# A nanobody against Lin0147

A proline in a helix of Lin0147 lay at the centre of the binding site, surrounded by four side chains of the starting nanobody. All structures and binding changes described here were computed, not measured.

Target sequence: MSQKLYNMKFAAVYLALIAKVERKGGKAESVHQVTSWLTGYEVSDVLACLDRDVTYGDFFRQAPYYVPERIAITGKICGVRIEEIDDPLMQEIRRLDKLVDWLAKGKTSQQVLEKYEKHK

Starting binder sequence: QLQLVESGGGLVQAGGSLRLSCTASGSVRGMGWFRQGPGKEREFVAFIRVSTGSTYYVDSVKGRFTISRDNAKNTLYLQMNSLKSEDTAVYYCAAAGGPGDLTPYWGKGTRVTVSS

With each chain numbered sequentially, not by an antibody scheme, that proline was target Pro68, and its partners were binder Arg29, Phe47, Arg49 and Ala96. Each new design was made from, and compared with, the best one so far, called the working design.

Design 1. Taken alone, F47V was predicted to make binding much weaker. Binder Phe47, in the framework, had rested against target Pro68, Glu69 and Ile71, and with valine there the binder could not be placed reliably. A short, branched side chain probably could not cover the surface that the ring had spanned.

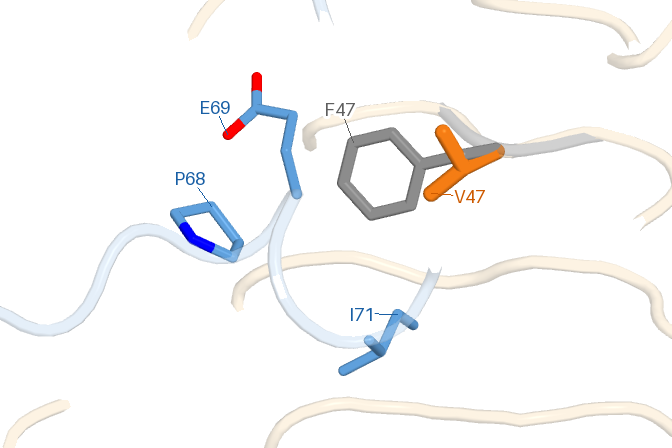
F47V is overlaid on the earlier pose beside target Pro68, Glu69 and Ile71, with the old side chain gray, the new one orange and the target's residues blue. Only one of the repeated predictions is pictured each time, with dashes for its possible hydrogen bonds; some don't hold up in repeat predictions, and the text doesn't count them.

Design 2. The A96M substitution seemed to hurt predicted binding badly. Binder Ala96, at the base of CDR3, had set its methyl group against target Pro68. The variant had no dependable pose, which suggested too little room there for methionine.

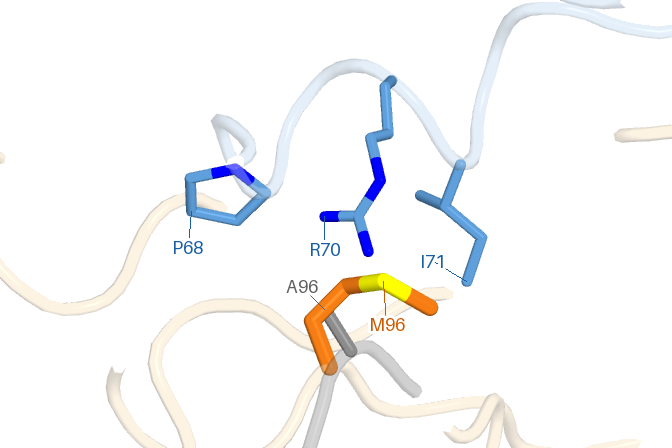
A96M is shown with target Pro68, Arg70 and Ile71.

Design 3. What L102W did, in essence, was sharply reduce modelled binding. Leu102, in the binder's CDR3, had lain against target Tyr66 and Glu92. Tryptophan left the docking uncertain, perhaps because its rigid double ring was too large for the space.

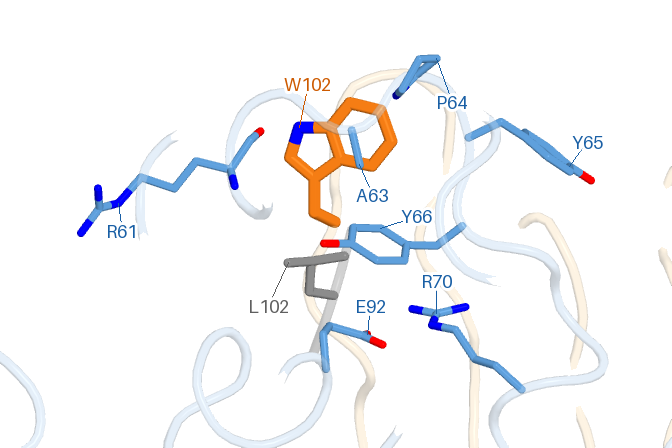
L102W is shown with target residues including Tyr66, Arg70 and Glu92.

Design 4. Compared with the working design, the binder carrying P104M showed a large loss of predicted affinity. Binder Pro104 had met target Pro88, and no convincing complex emerged with methionine. Because proline also restrains the backbone, the substitution may have cost both a compact contact and the shape of the loop.

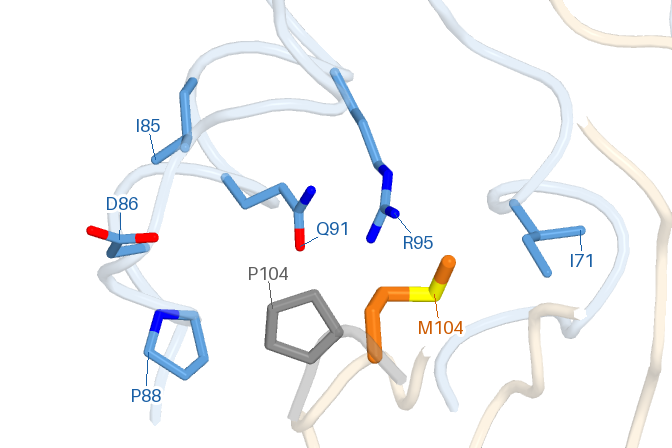
P104M is shown with target residues including Ile85, Pro88 and Gln91.

Design 5. On its own, R29T was expected to make binding much tighter. Arg29, in the binder's CDR1, had leaned on target Tyr65 and Pro68 and hydrogen-bonded to Tyr65 and the Tyr66 backbone, but it had also brought its positive charge close to target Arg70. Threonine kept only the Pro68 contact. Relief from charge repulsion plausibly outweighed the lost hydrogen bonds, and R29T was carried forward.

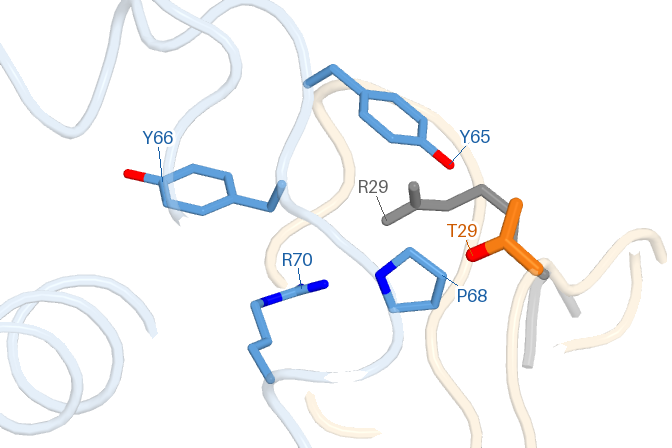
R29T is shown with target Tyr65, Tyr66, Pro68 and Arg70.

Design 6. The Y56F substitution appeared to help predicted binding. In the working design, binder Tyr56, at the edge of CDR2, had touched target Ala72, Lys115, Tyr116 and His119, with a hydrogen bond to Lys115. Phenylalanine lacked that bond and settled against target Glu69, Ala72 and Tyr116. Elsewhere, binder Arg42 lost a backbone hydrogen bond to target Arg81, and binder Pro99 left target Tyr65. The less polar ring may have seated better, although the contacts did not clearly explain the gain. Y56F was kept.

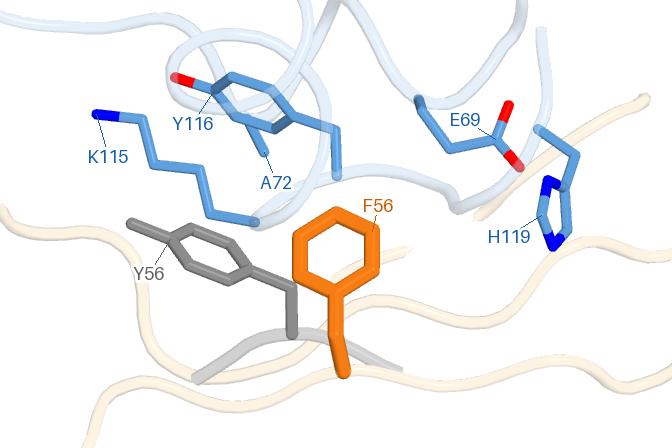
Y56F is shown with target Glu69, Ala72, Lys115, Tyr116 and His119.

Design 7. The effect of D101E was a steep fall in computed binding. Binder Asp101 had only grazed target Arg70, whereas Glu101 made a backbone hydrogen bond to it. Binder Pro99 regained target Tyr65, but binder Pro104 parted from target Pro88. Since the charge was unchanged, the longer side chain may have shifted CDR3 unfavorably.

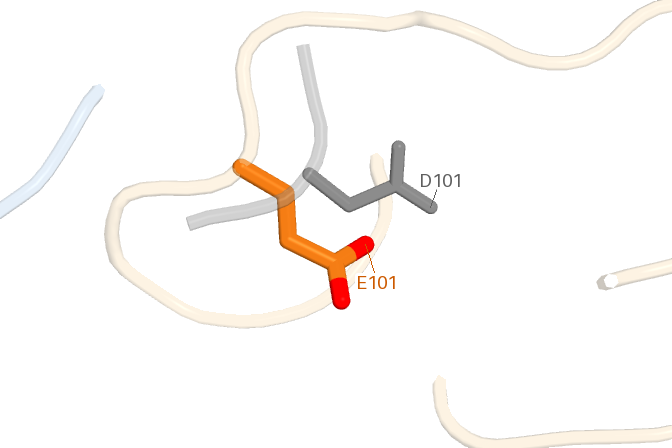
D101E is shown with no target residue near enough to be drawn.

Design 8. Relative to the working design, the binder carrying G30A/F56Y/T103G showed far lower predicted affinity. Binder Gly30 had lightly brushed target Pro68 and Ile71, as binder Thr103 had target Pro88, while F56Y returned a hydroxyl to the ring beside target Glu69, Ala72 and Tyr116. The resulting pose was unreliable, and the loss could not be assigned to any one substitution.

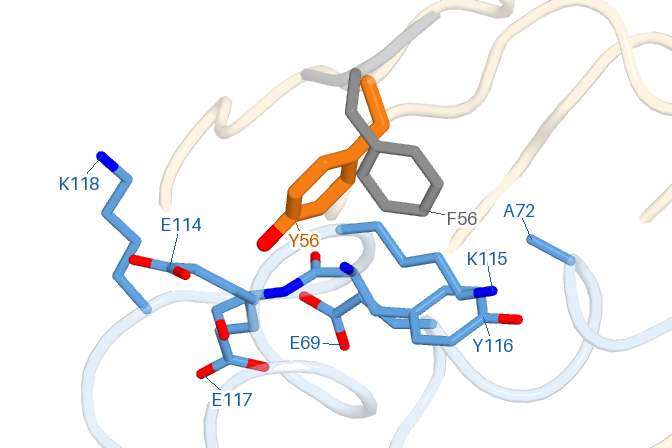
F56Y is overlaid on the earlier pose near target residues including Glu69, Ala72 and Tyr116.

Design 9. By itself, A95R was predicted to loosen binding greatly. Binder Ala95 had been just within reach of target Ile71, and the variant found no settled position. A long, charged side chain was probably hard to accommodate beside this nonpolar residue.

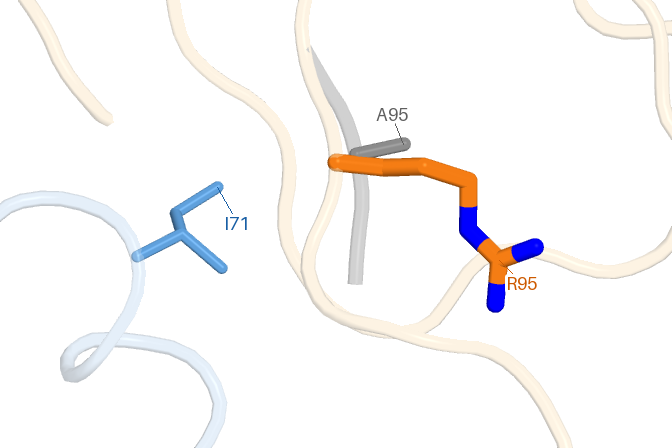
A95R is overlaid on the earlier pose beside target Ile71.

Design 10. The G98P/P99V/L102I substitutions together seemed to help modelled binding. Binder position 98 had no lasting target contact before or after. Binder Val99 reached target Tyr65, which the proline had not held steadily, and binder Ile102 added target Pro88 and Leu89 to the Tyr66 and Glu92 contacts made by leucine. Broader nonpolar packing and altered loop stiffness were both plausible causes, but no substitution was isolated. All three entered the working design.

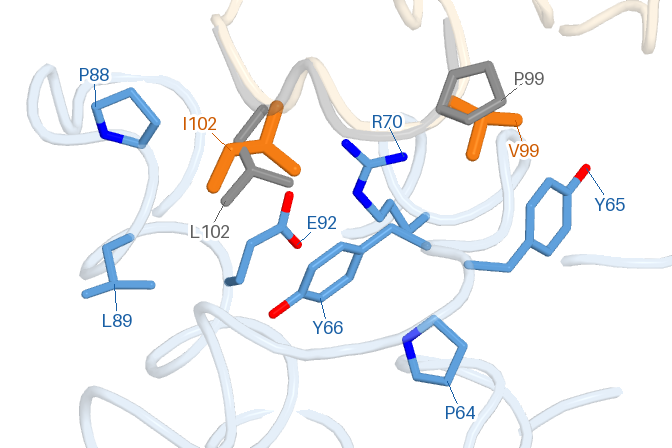
P99V/L102I is shown with target residues including Tyr65, Tyr66, Pro88, Leu89 and Glu92.

Design 11. What S54W/I102Y/P104L did was cut predicted binding severely. Binder Ser54 had skimmed target His119, while binder Ile102 and Pro104 had shared the patch around target Pro88. With all three side chains enlarged, no trustworthy complex was obtained. Crowding was a possible cause, though its location was unclear.

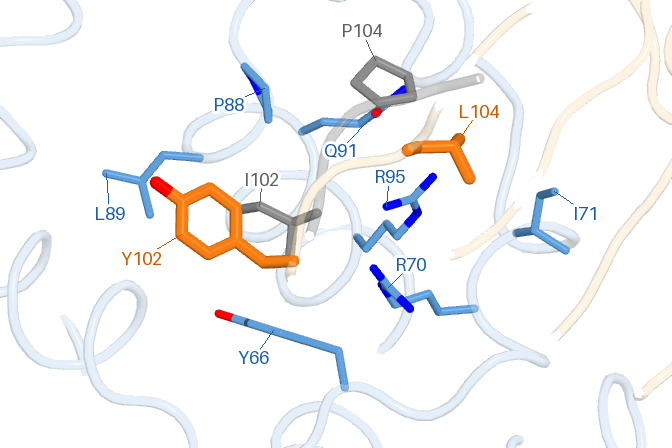
I102Y/P104L is shown with target residues including Tyr66, Pro88, Leu89 and Gln91.

Design 12. Against the current working design, the binder carrying F47V showed a large drop in computed affinity. This time a pose could be interpreted: valine retained target Ile71 but lost Pro68 and Glu69. Binder Arg49 picked up target Pro68, and binder Phe56 exchanged target Glu69 for Lys115. These adjustments apparently could not replace the ring's broad coverage of the helix.

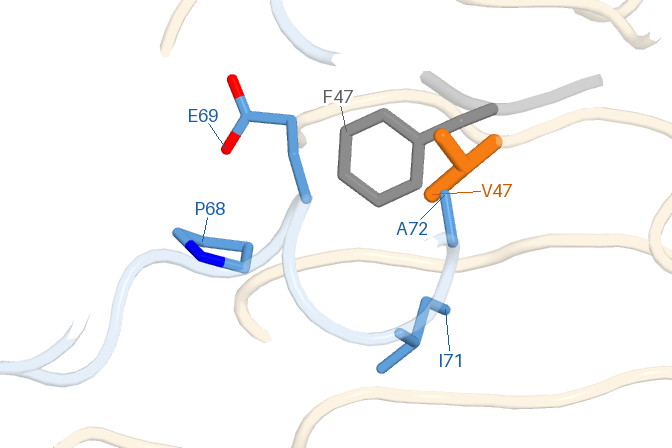
F47V is shown with target Pro68, Glu69, Ile71 and Ala72.

Design 13. Taken alone, F56E was expected to make binding far weaker. Binder Phe56 had by then been lying among target Glu69, Ala72, Tyr116 and Lys118, and glutamate left the binder's placement in doubt. Despite the nearby lysine, trading a nonpolar ring for a negative charge close to target Glu69 was probably costly.

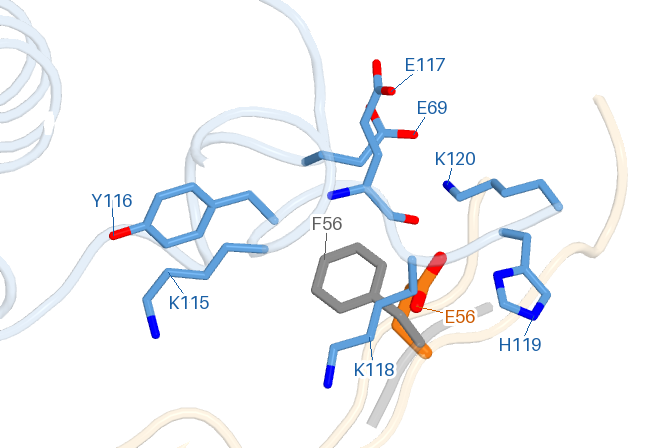
F56E is shown with target residues including Glu69, Tyr116 and Lys118.

Design 14. The F47N substitution appeared to do great harm to predicted binding. Without the binder's ring over target Pro68, Glu69 and Ile71, no reliable docking was found. Asparagine, small and polar, presumably shared valine's lack of reach and offered even less hydrophobic surface.

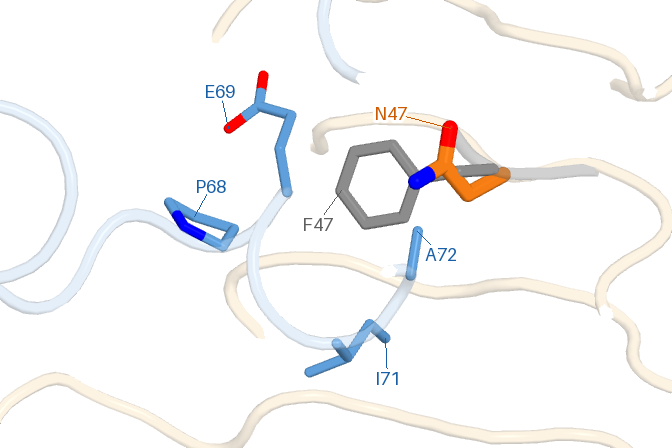
F47N is overlaid on the earlier pose beside target Pro68, Glu69, Ile71 and Ala72.

Design 15. In essence, F56L left modelled binding about where it was. Binder Leu56 held on to target Tyr116 and Lys118 while giving up Glu69 and Ala72. Set beside the results for tyrosine and glutamate, this suggested that nonpolar character mattered more here than aromaticity. The working design retained phenylalanine.

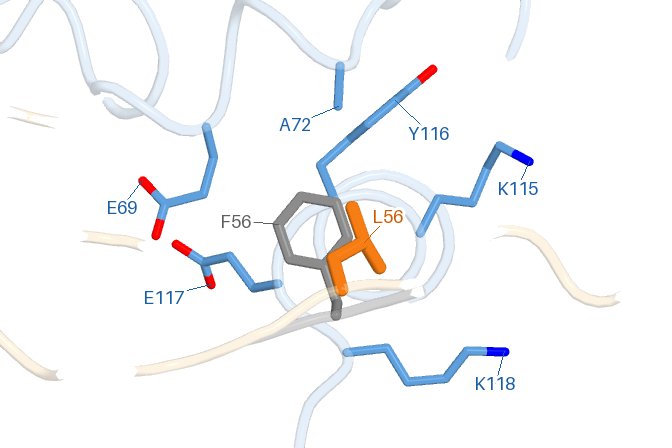
F56L is shown with target residues including Glu69, Ala72, Tyr116 and Lys118.

Design 16. In comparison with the working design, the binder carrying A94Y showed a heavy loss of predicted affinity. Binder Ala94 had made only glancing contact with target Ile71, and tyrosine gave no well-defined complex. As at binder positions 95 and 96, added bulk may have crowded the interface or disturbed the base of CDR3.

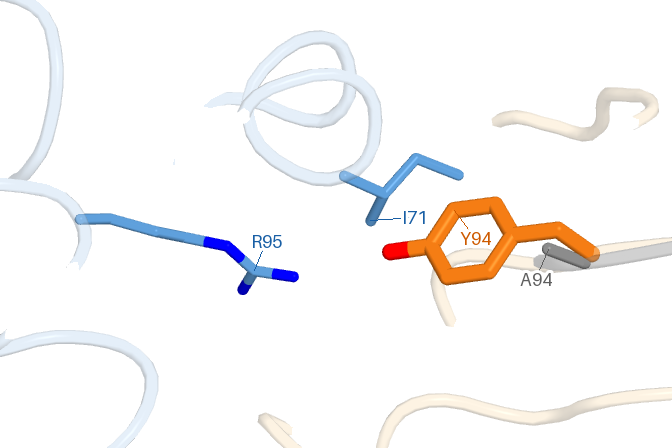
A94Y is overlaid on the earlier pose beside target Ile71 and Arg95.

Design 17. Taken together, F47V/F56Y/I102L was predicted to weaken binding greatly. The substitutions altered the binder's contact points at target Pro68, Tyr116 and Pro88, respectively, and the pose became uncertain. F47V had been very damaging alone and might have sufficed, so the share of the two reversions remained unknown.

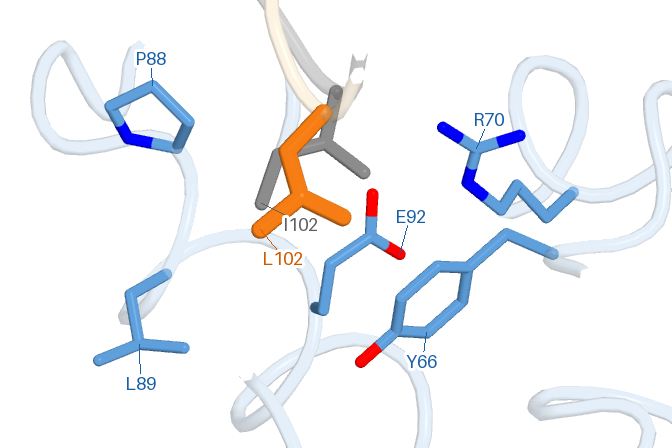
I102L is shown with target Tyr66, Arg70, Pro88, Leu89 and Glu92.

Design 18. The R49Y substitution seemed to hurt computed binding severely. Binder Arg49 had lain along target Glu69 and formed a salt bridge with it. Neutral tyrosine could not supply that charge pairing, a likely reason why the variant lacked a credible pose.

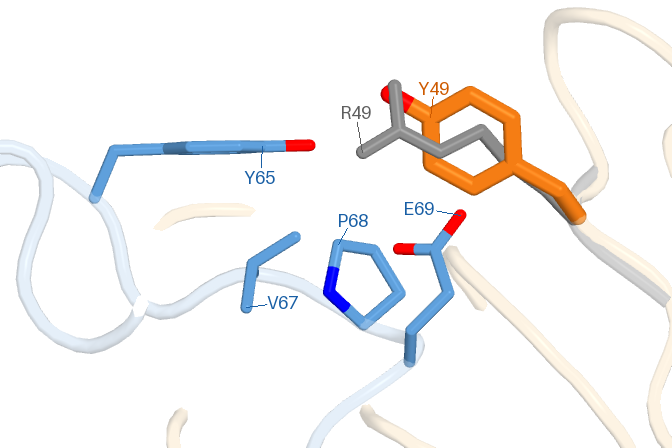
R49Y is overlaid on the earlier pose beside target Tyr65, Val67, Pro68 and Glu69.

Design 19. What I102Y did was reduce predicted binding. Binder Tyr102 touched the same target residues as isoleucine, namely Tyr66, Pro88, Leu89 and Glu92, so the contacts did not explain the loss. Together with the tryptophan result, it hinted that this patch suited a branched aliphatic side chain better than a large ring.

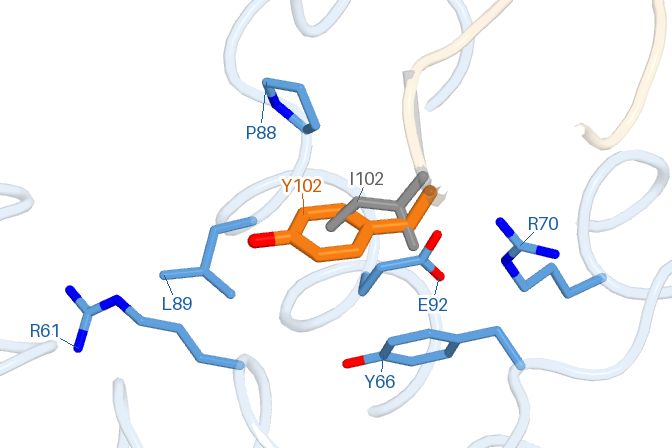
I102Y is shown with target residues including Tyr66, Pro88, Leu89 and Glu92.

The best overall was design 10, which differed from the start by R29T/Y56F/G98P/P99V/L102I. Its interface was modelled with confidence, and its predicted binding was far stronger than that of the starting nanobody.

Final binder sequence: QLQLVESGGGLVQAGGSLRLSCTASGSVTGMGWFRQGPGKEREFVAFIRVSTGSTFYVDSVKGRFTISRDNAKNTLYLQMNSLKSEDTAVYYCAAAGPVGDITPYWGKGTRVTVSS

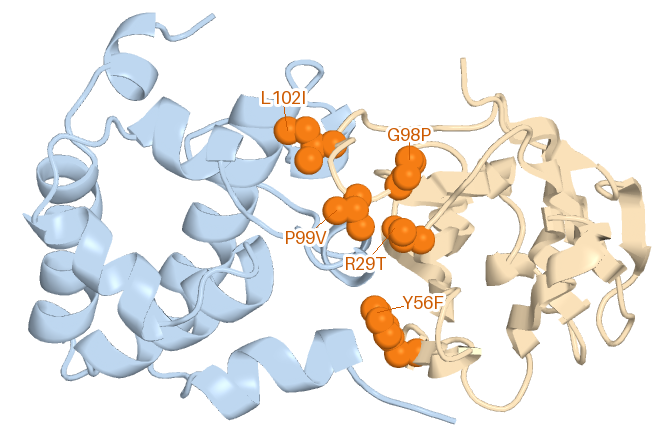
The final complex is shown with the target pale blue, the binder pale orange and the side chains that differ from the start as orange spheres.

The predictions favored a binder that closely covered target Pro68, Glu69 and Ile71, with a broad phenylalanine ring at binder position 47, a salt-bridging arginine at 49 and small alanines at 94 to 96. At binder position 29, neutral threonine was preferred to an arginine near target Arg70. Binder position 56 called for a nonpolar side chain, phenylalanine or leucine, against target Tyr116. In CDR3, the favored loop combined Pro98, Val99 and Ile102, the latter two reaching target Tyr65 and the patch of Tyr66, Pro88 and Leu89, and it kept binder Pro104 on target Pro88. Binder Phe34, Phe44 and Glu41 met target Thr74, Ala72 and Arg81, respectively, but were never varied.

The predictions disfavored shrinking binder residue 47, replacing the charge at 49 with tyrosine, placing an acid at 56, adding bulk at 94 to 96, lengthening Asp101, putting large rings at 102 and giving up Pro104.